# A nanobody against a phage DnaA-like domain

The target is a Caudoviricetes protein annotated as containing a chromosomal replication initiator DnaA C-terminal domain.

Target sequence: MNCQKLKNDFINMKDKTLKEVCDILRKYDMNWEISLSYFVAGLFGVDRADMLSKDRSKDIVYARWFYWYVLREVCKKDYETIAQEVSIDDAIFVTSSIYQGISNMQELISSNSFYRDKWMIVKSMVSLKKPA

Starting nanobody: QVQLVESGGGLVRTGGSLRLSCAASGSTLSNYFVKWYRQAPGLQREWIATIYVFGLTEYASSVEGRFTGSRENEETVYLYLNNLEPEDTAVYYCEVISVFSPESYWGQGTQVTVSS

Predicted complex (target, then binder):
């Protein structure tokens, strides 16, 4: 996978139409997790790099928990695998933090329509991403 | 920036059907999902349906099986109201919610009246 090409296609995701977003997501079958990270950052209006960092801003933290939740529920990854995959450079996340963040997001999704709507959008997008 | 118009309301007899529409003026709804609500006189506004951007739909139990939401083009979202009953009498509203920002917009409402 060419990381520069993927980055260029996903830059300014919030400025694209959903048709354009869907077309980009369909191109990157083998990079589903990377595509999800850009899509989730776009859904929350946050910078992807901040979402993947240890930034403690409320909006960033909620986006990060949501991304972990998607990795768990869509990609069916266990907590240890998620912790390993999202720990990049100096941003290290331990398995217990992943578990707690995902649990907190599950509660938010079950009780708050803003998060539930975002989750439903991801679910509907995932059904379109699968190749024939 | 999105100017919304609900339409398709009217007077219909019990068992009748209507098609409501929620349309953007001079714009598309491709980056938006739509929620439908209704409000009968003296009651609280009630959520009844959500039409997501990729075709997924959800309905309140009070209308499931009778109402169907549809995205038939990029400019308009429809709500088909079938087997209407007097209890469905209300002003129907659409809320158009941006996928990628916290912005949402409301239409002015369209009256549905179901007579016995």

The site is mostly helical. Target Leu18, Phe39, Leu43, Ile121 and Leu128 offer hydrophobic surface, flanked by charged Arg116, Asp117 and Lys118 and by a loop containing Lys16 and Thr17.

Numbering runs sequentially along each chain, and all mutations are in the nanobody. Every structure and every effect on binding described here comes from computation, not experiment. The starting nanobody is the first lead.

## CDR3 and its surroundings

The first design is V99Y, and computed binding goes down sharply. In CDR3, Val99 rests against target Leu18 and Ile121, whereas the tyrosine variant cannot be placed reliably. The ring is probably too bulky for this spot.

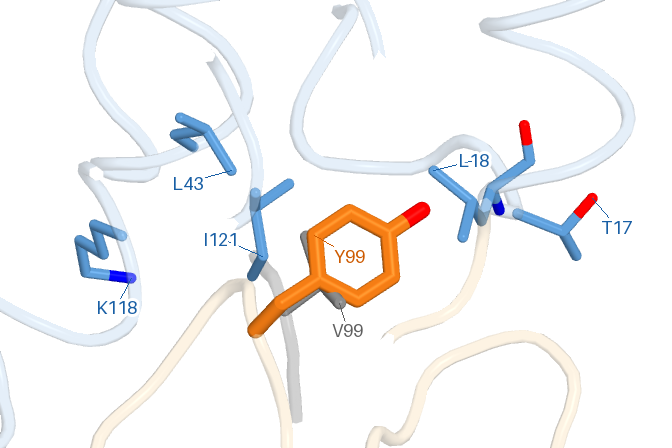
V99Y beside target Leu18 and Ile121, with the old side chain gray, the new one orange and target residues blue. These views use one predicted model apiece and draw its polar contacts as dashes; the text follows the consensus of the predictions, so the two can differ.

With S101G, computed binding goes up, making this the current lead. Ser101 has no stable contact, and glycine only grazes target Lys118. Binder Ser30 gains target Thr17, while binder Phe100 loses target Val21 and Phe39. These shifts do not explain the gain, though glycine's flexibility may help CDR3 settle.

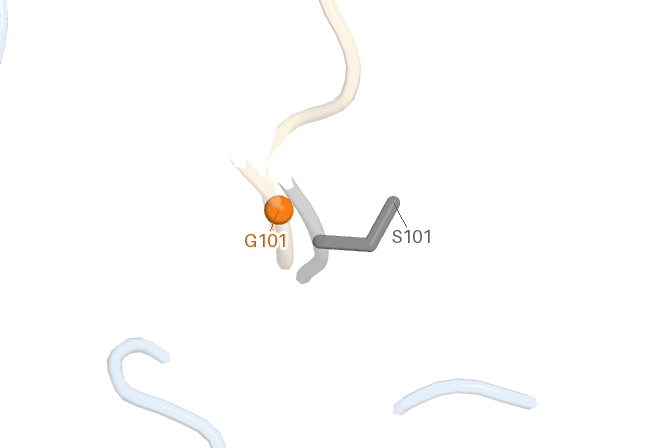
S101G, with no target residue near enough to be drawn.

F33L/L56K/F100N sends computed binding far down. In CDR1, Leu33 keeps target Asp117 but loses Ile121, and in CDR2, Lys56 keeps the old contacts. Phe100 lies against target Met13, Lys14, Leu18 and Leu43, of which the small, polar asparagine retains only Leu43. That loss is a plausible cause, but it is not isolated.

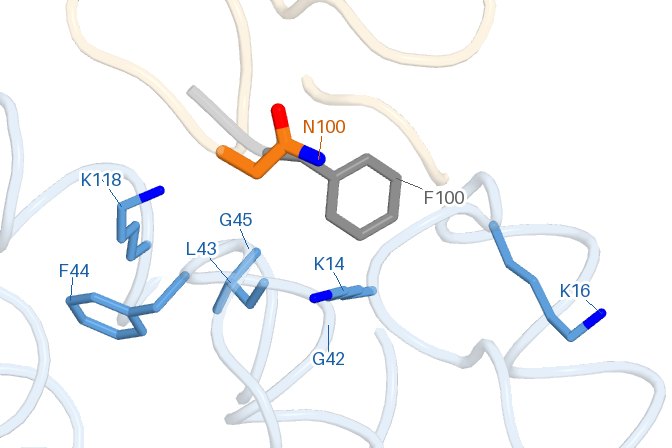
F100N near target Lys14, Gly42 and Leu43.

## CDR2 and the surface around target Leu18

For F54L, computed binding goes down. Phe54 spans target Leu18, Cys22, Ser124, Met125 and Leu128. Leucine gives up Cys22 and a backbone hydrogen bond to Ser124, suggesting a less complete fit in this lead.

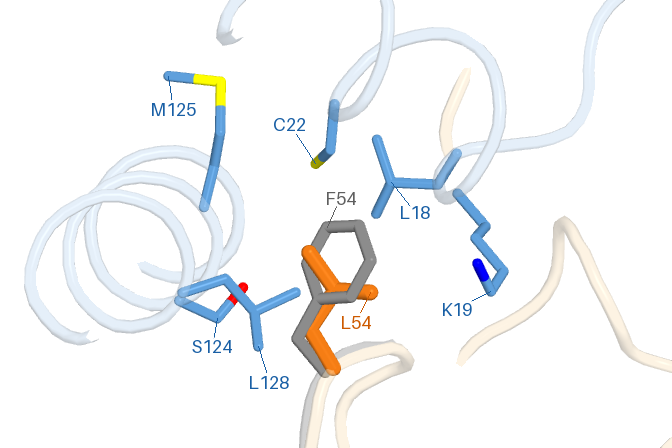
F54L among target Leu18, Cys22, Ser124, Met125 and Leu128.

Computed binding also drops with V53L/F54H. Leu53 meets target Leu18 just as valine does, but His54 loses target Cys22, Met125 and the Ser124 hydrogen bond. A polar ring may suit this greasy patch poorly, although either mutation could contribute.

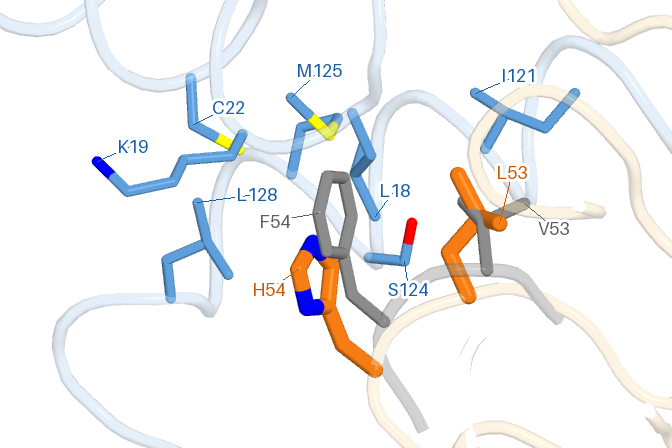
V53L/F54H near target Leu18, Ser124 and Leu128.

V53P leaves computed binding about level and is not kept. Proline preserves the contact with target Leu18, and its backbone gains a hydrogen bond to target Ser124. The loop apparently tolerates this compact, rigid residue.

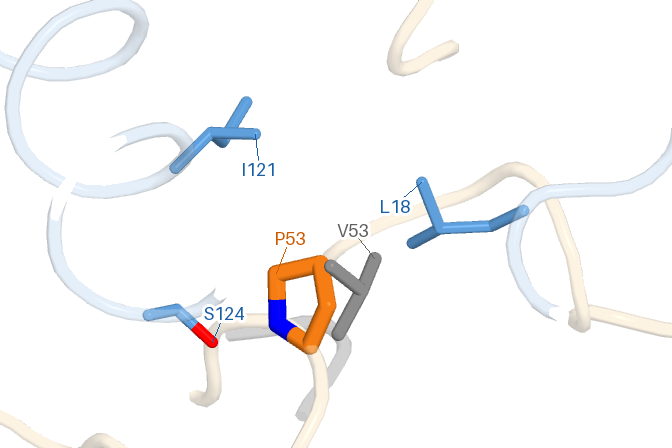
V53P with target Leu18, Ile121 and Ser124.

## Facing target Arg116 and Asp117

Next comes F33D/L56W/E58W, for which computed binding falls steeply. No dependable pose emerges, so only the old contacts offer clues. Asp33 would put negative charge beside target Asp117, and Trp58 cannot reproduce the salt bridge from Glu58 to target Arg116. The tryptophans may also crowd target Met120.

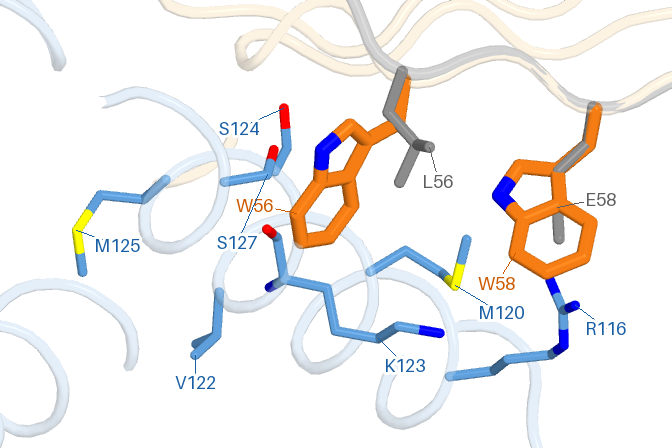
L56W and E58W laid onto the earlier design's pose, near target Arg116, Met120 and Ser124.

Under K35Y, computed binding goes down a long way. Lys35 forms a salt bridge with target Asp117, and with tyrosine the complex has no reliable arrangement. Lost charge pairing is a likely reason, perhaps compounded by the ring's bulk.

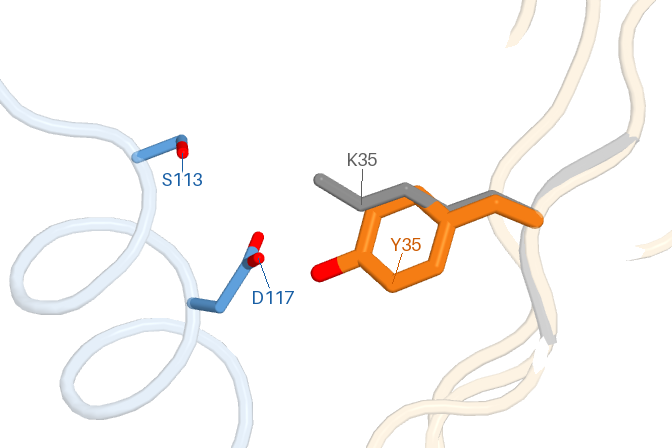
K35Y laid onto the earlier design's pose, near target Ser113 and Asp117.

## Where the three loops meet the target

N31K/F54L/S98A raises computed binding and becomes the current lead. In CDR1, Asn31 hydrogen-bonds to the backbone of target Lys16 and Leu18; lysine instead bonds to the backbone of target Asp15 and lies along Lys16 and Thr17. Leu54 touches only target Leu18 and Leu128.

In CDR3, Ser98 merely brushes target Lys118, whereas the Ala98 backbone hydrogen-bonds to it. Binder Gly101 gains a backbone bond to target Gly42, and binder Phe100 recovers target Val21 and Phe39. Since F54L alone is unfavorable, its companions may outweigh it or change its setting.

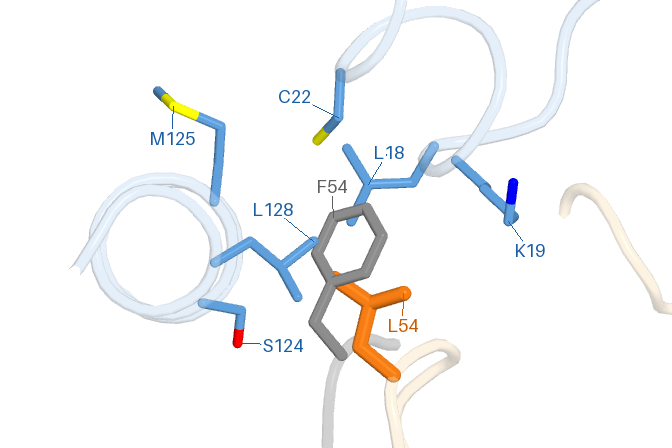
F54L near target Leu18, Met125 and Leu128.

With F33H, computed binding declines. Histidine touches target Asp117 and Ile121 just as phenylalanine does, but is more polar and probably a poorer partner for isoleucine. Nearby, binder Tyr52 switches its hydrogen bond from target Asp117 to Arg116, and binder Val53 loses target Leu18.

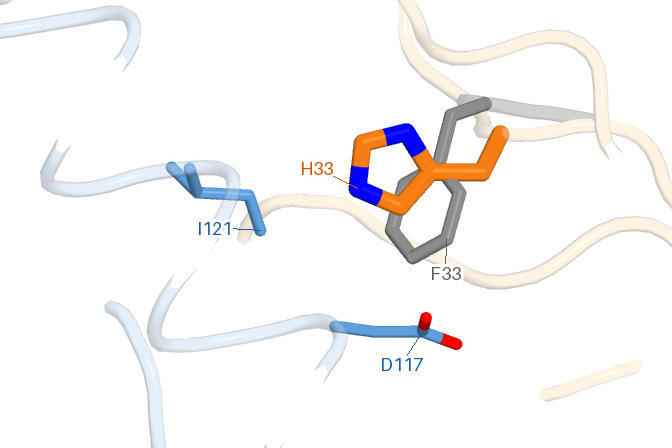
F33H beside target Asp117 and Ile121.

F100A brings a large fall in computed binding. Phe100 sits among target Met13, Leu18, Val21, Phe39, Gly42 and Leu43, while alanine touches only target Lys14. The backbone bond from binder Gly101 to target Gly42 also disappears. This single mutation suggests that the ring both fills a hydrophobic pocket and anchors the loop.

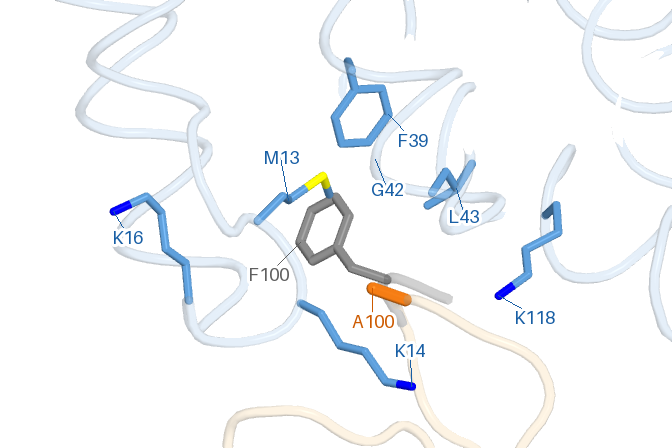
F100A near target Met13, Phe39, Gly42 and Leu43.

K31N/L54F/G101S restores starting residues, and computed binding goes down steeply. Asn31 and Phe54 recover their earlier contacts. Ser101, however, loses glycine's backbone bonds to target Gly42, Leu43 and Lys118, and binder Ala98 and Val99 lose theirs to Lys118. The CDR3 network may matter more than broader contact at position 54, though the mutations are not separated here.

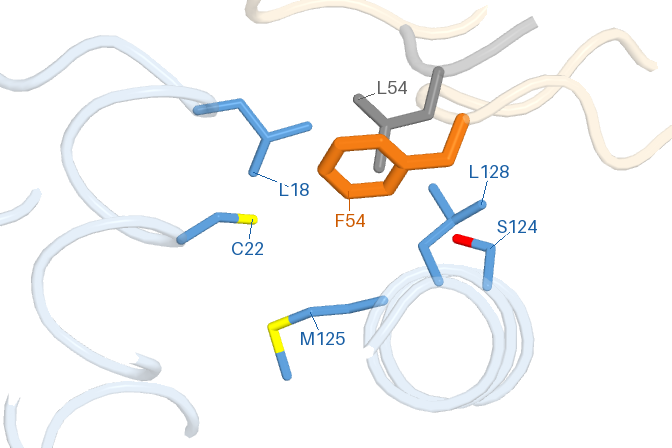
L54F among target Leu18, Cys22, Ser124, Met125 and Leu128.

## Around target Met120 and Ile121

Computed binding goes up with V53P/L56V, which becomes the current lead. Pro53 keeps the contact with target Leu18, and Val56, like leucine, only skims target Met120 and Ser124. The contacts leave the gain unexplained. Proline may stiffen CDR2 usefully, but it is neutral alone in the earlier lead, so neither mutation can take the credit.

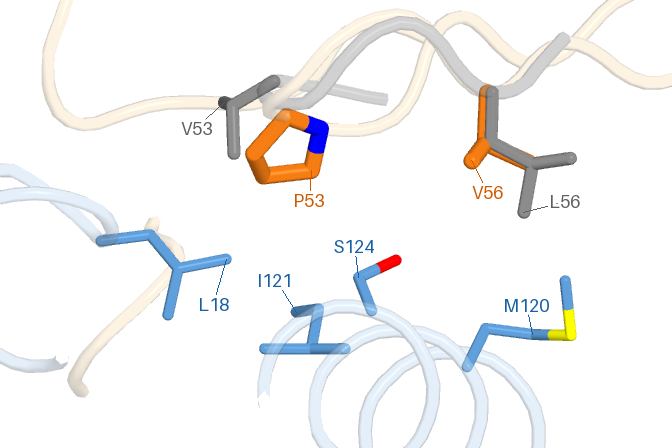
V53P/L56V near target Leu18, Met120 and Ser124.

For K31T/Y52I/F100I, computed binding drops sharply. The pose becomes too uncertain to read. Threonine lacks lysine's reach toward target Asp15, Ile52 cannot make tyrosine's side-chain hydrogen bonds to target Arg116 and Asp117, and Ile100 lacks the ring that fills the pocket. Any of these could contribute.

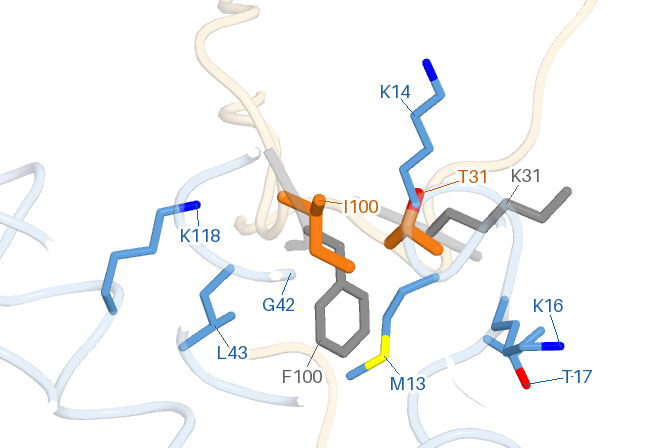
K31T and F100I near target Met13, Lys16, Thr17 and Leu43.

F33L makes little difference to computed binding, and the current lead stands. Leucine keeps target Asp117 and Ile121, although binder Tyr52 lets go of Asp117. Taken with F33H, this suggests that position 33 needs hydrophobicity more than aromaticity.

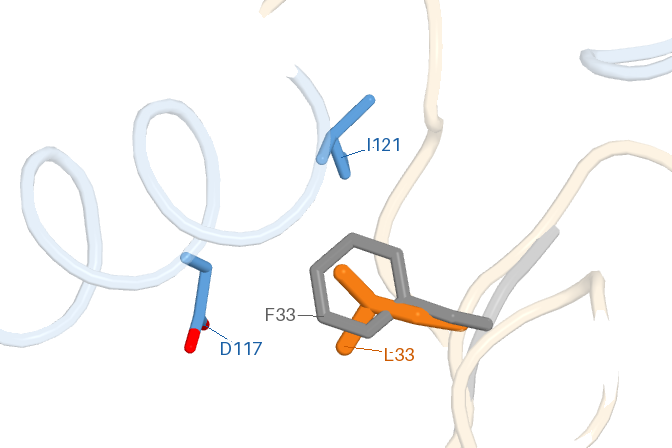
F33L beside target Asp117 and Ile121.

## What this target wants

The best design carries N31K/V53P/F54L/L56V/S98A/S101G. Its modelled interface is confident, and its computed binding is far above that of the start.

Final nanobody: QVQLVESGGGLVRTGGSLRLSCAASGSTLSKYFVKWYRQAPGLQREWIATIYPLGVTEYASSVEGRFTGSRENEETVYLYLNNLEPEDTAVYYCEVIAVFGPESYWGQGTQVTVSS

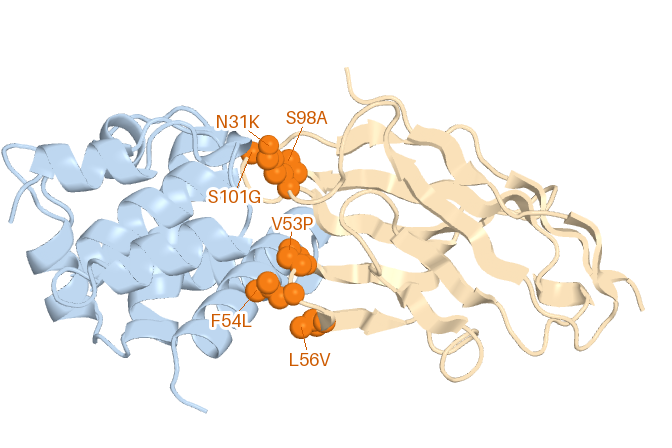
The whole final complex, with the target pale blue, the nanobody pale orange and side chains that differ from the start as orange spheres.

The predictions favor a large hydrophobic ring at binder position 100, in the pocket formed by target Met13, Leu18, Val21, Phe39, Gly42 and Leu43. Around it they favor compact Val99 and flexible Gly101, whose backbones join that of Ala98 in hydrogen-bonding to target Lys118.

They also favor keeping binder Lys35 paired with target Asp117. Binder Glu58 and Tyr52 complement target Arg116 and Asp117, though neither is tested alone. Positions 33, 53 and 54 suit hydrophobic side chains facing target Ile121, Leu18 and Leu128, with the choice at 54 possibly depending on the other loops. Support for Lys31, Pro53, Val56 and Ala98 comes only from combinations.

The changes predicted to be worth avoiding are shrinking position 100, placing a bulky ring at 99, replacing Lys35 with a neutral aromatic, and making the hydrophobic contacts more polar.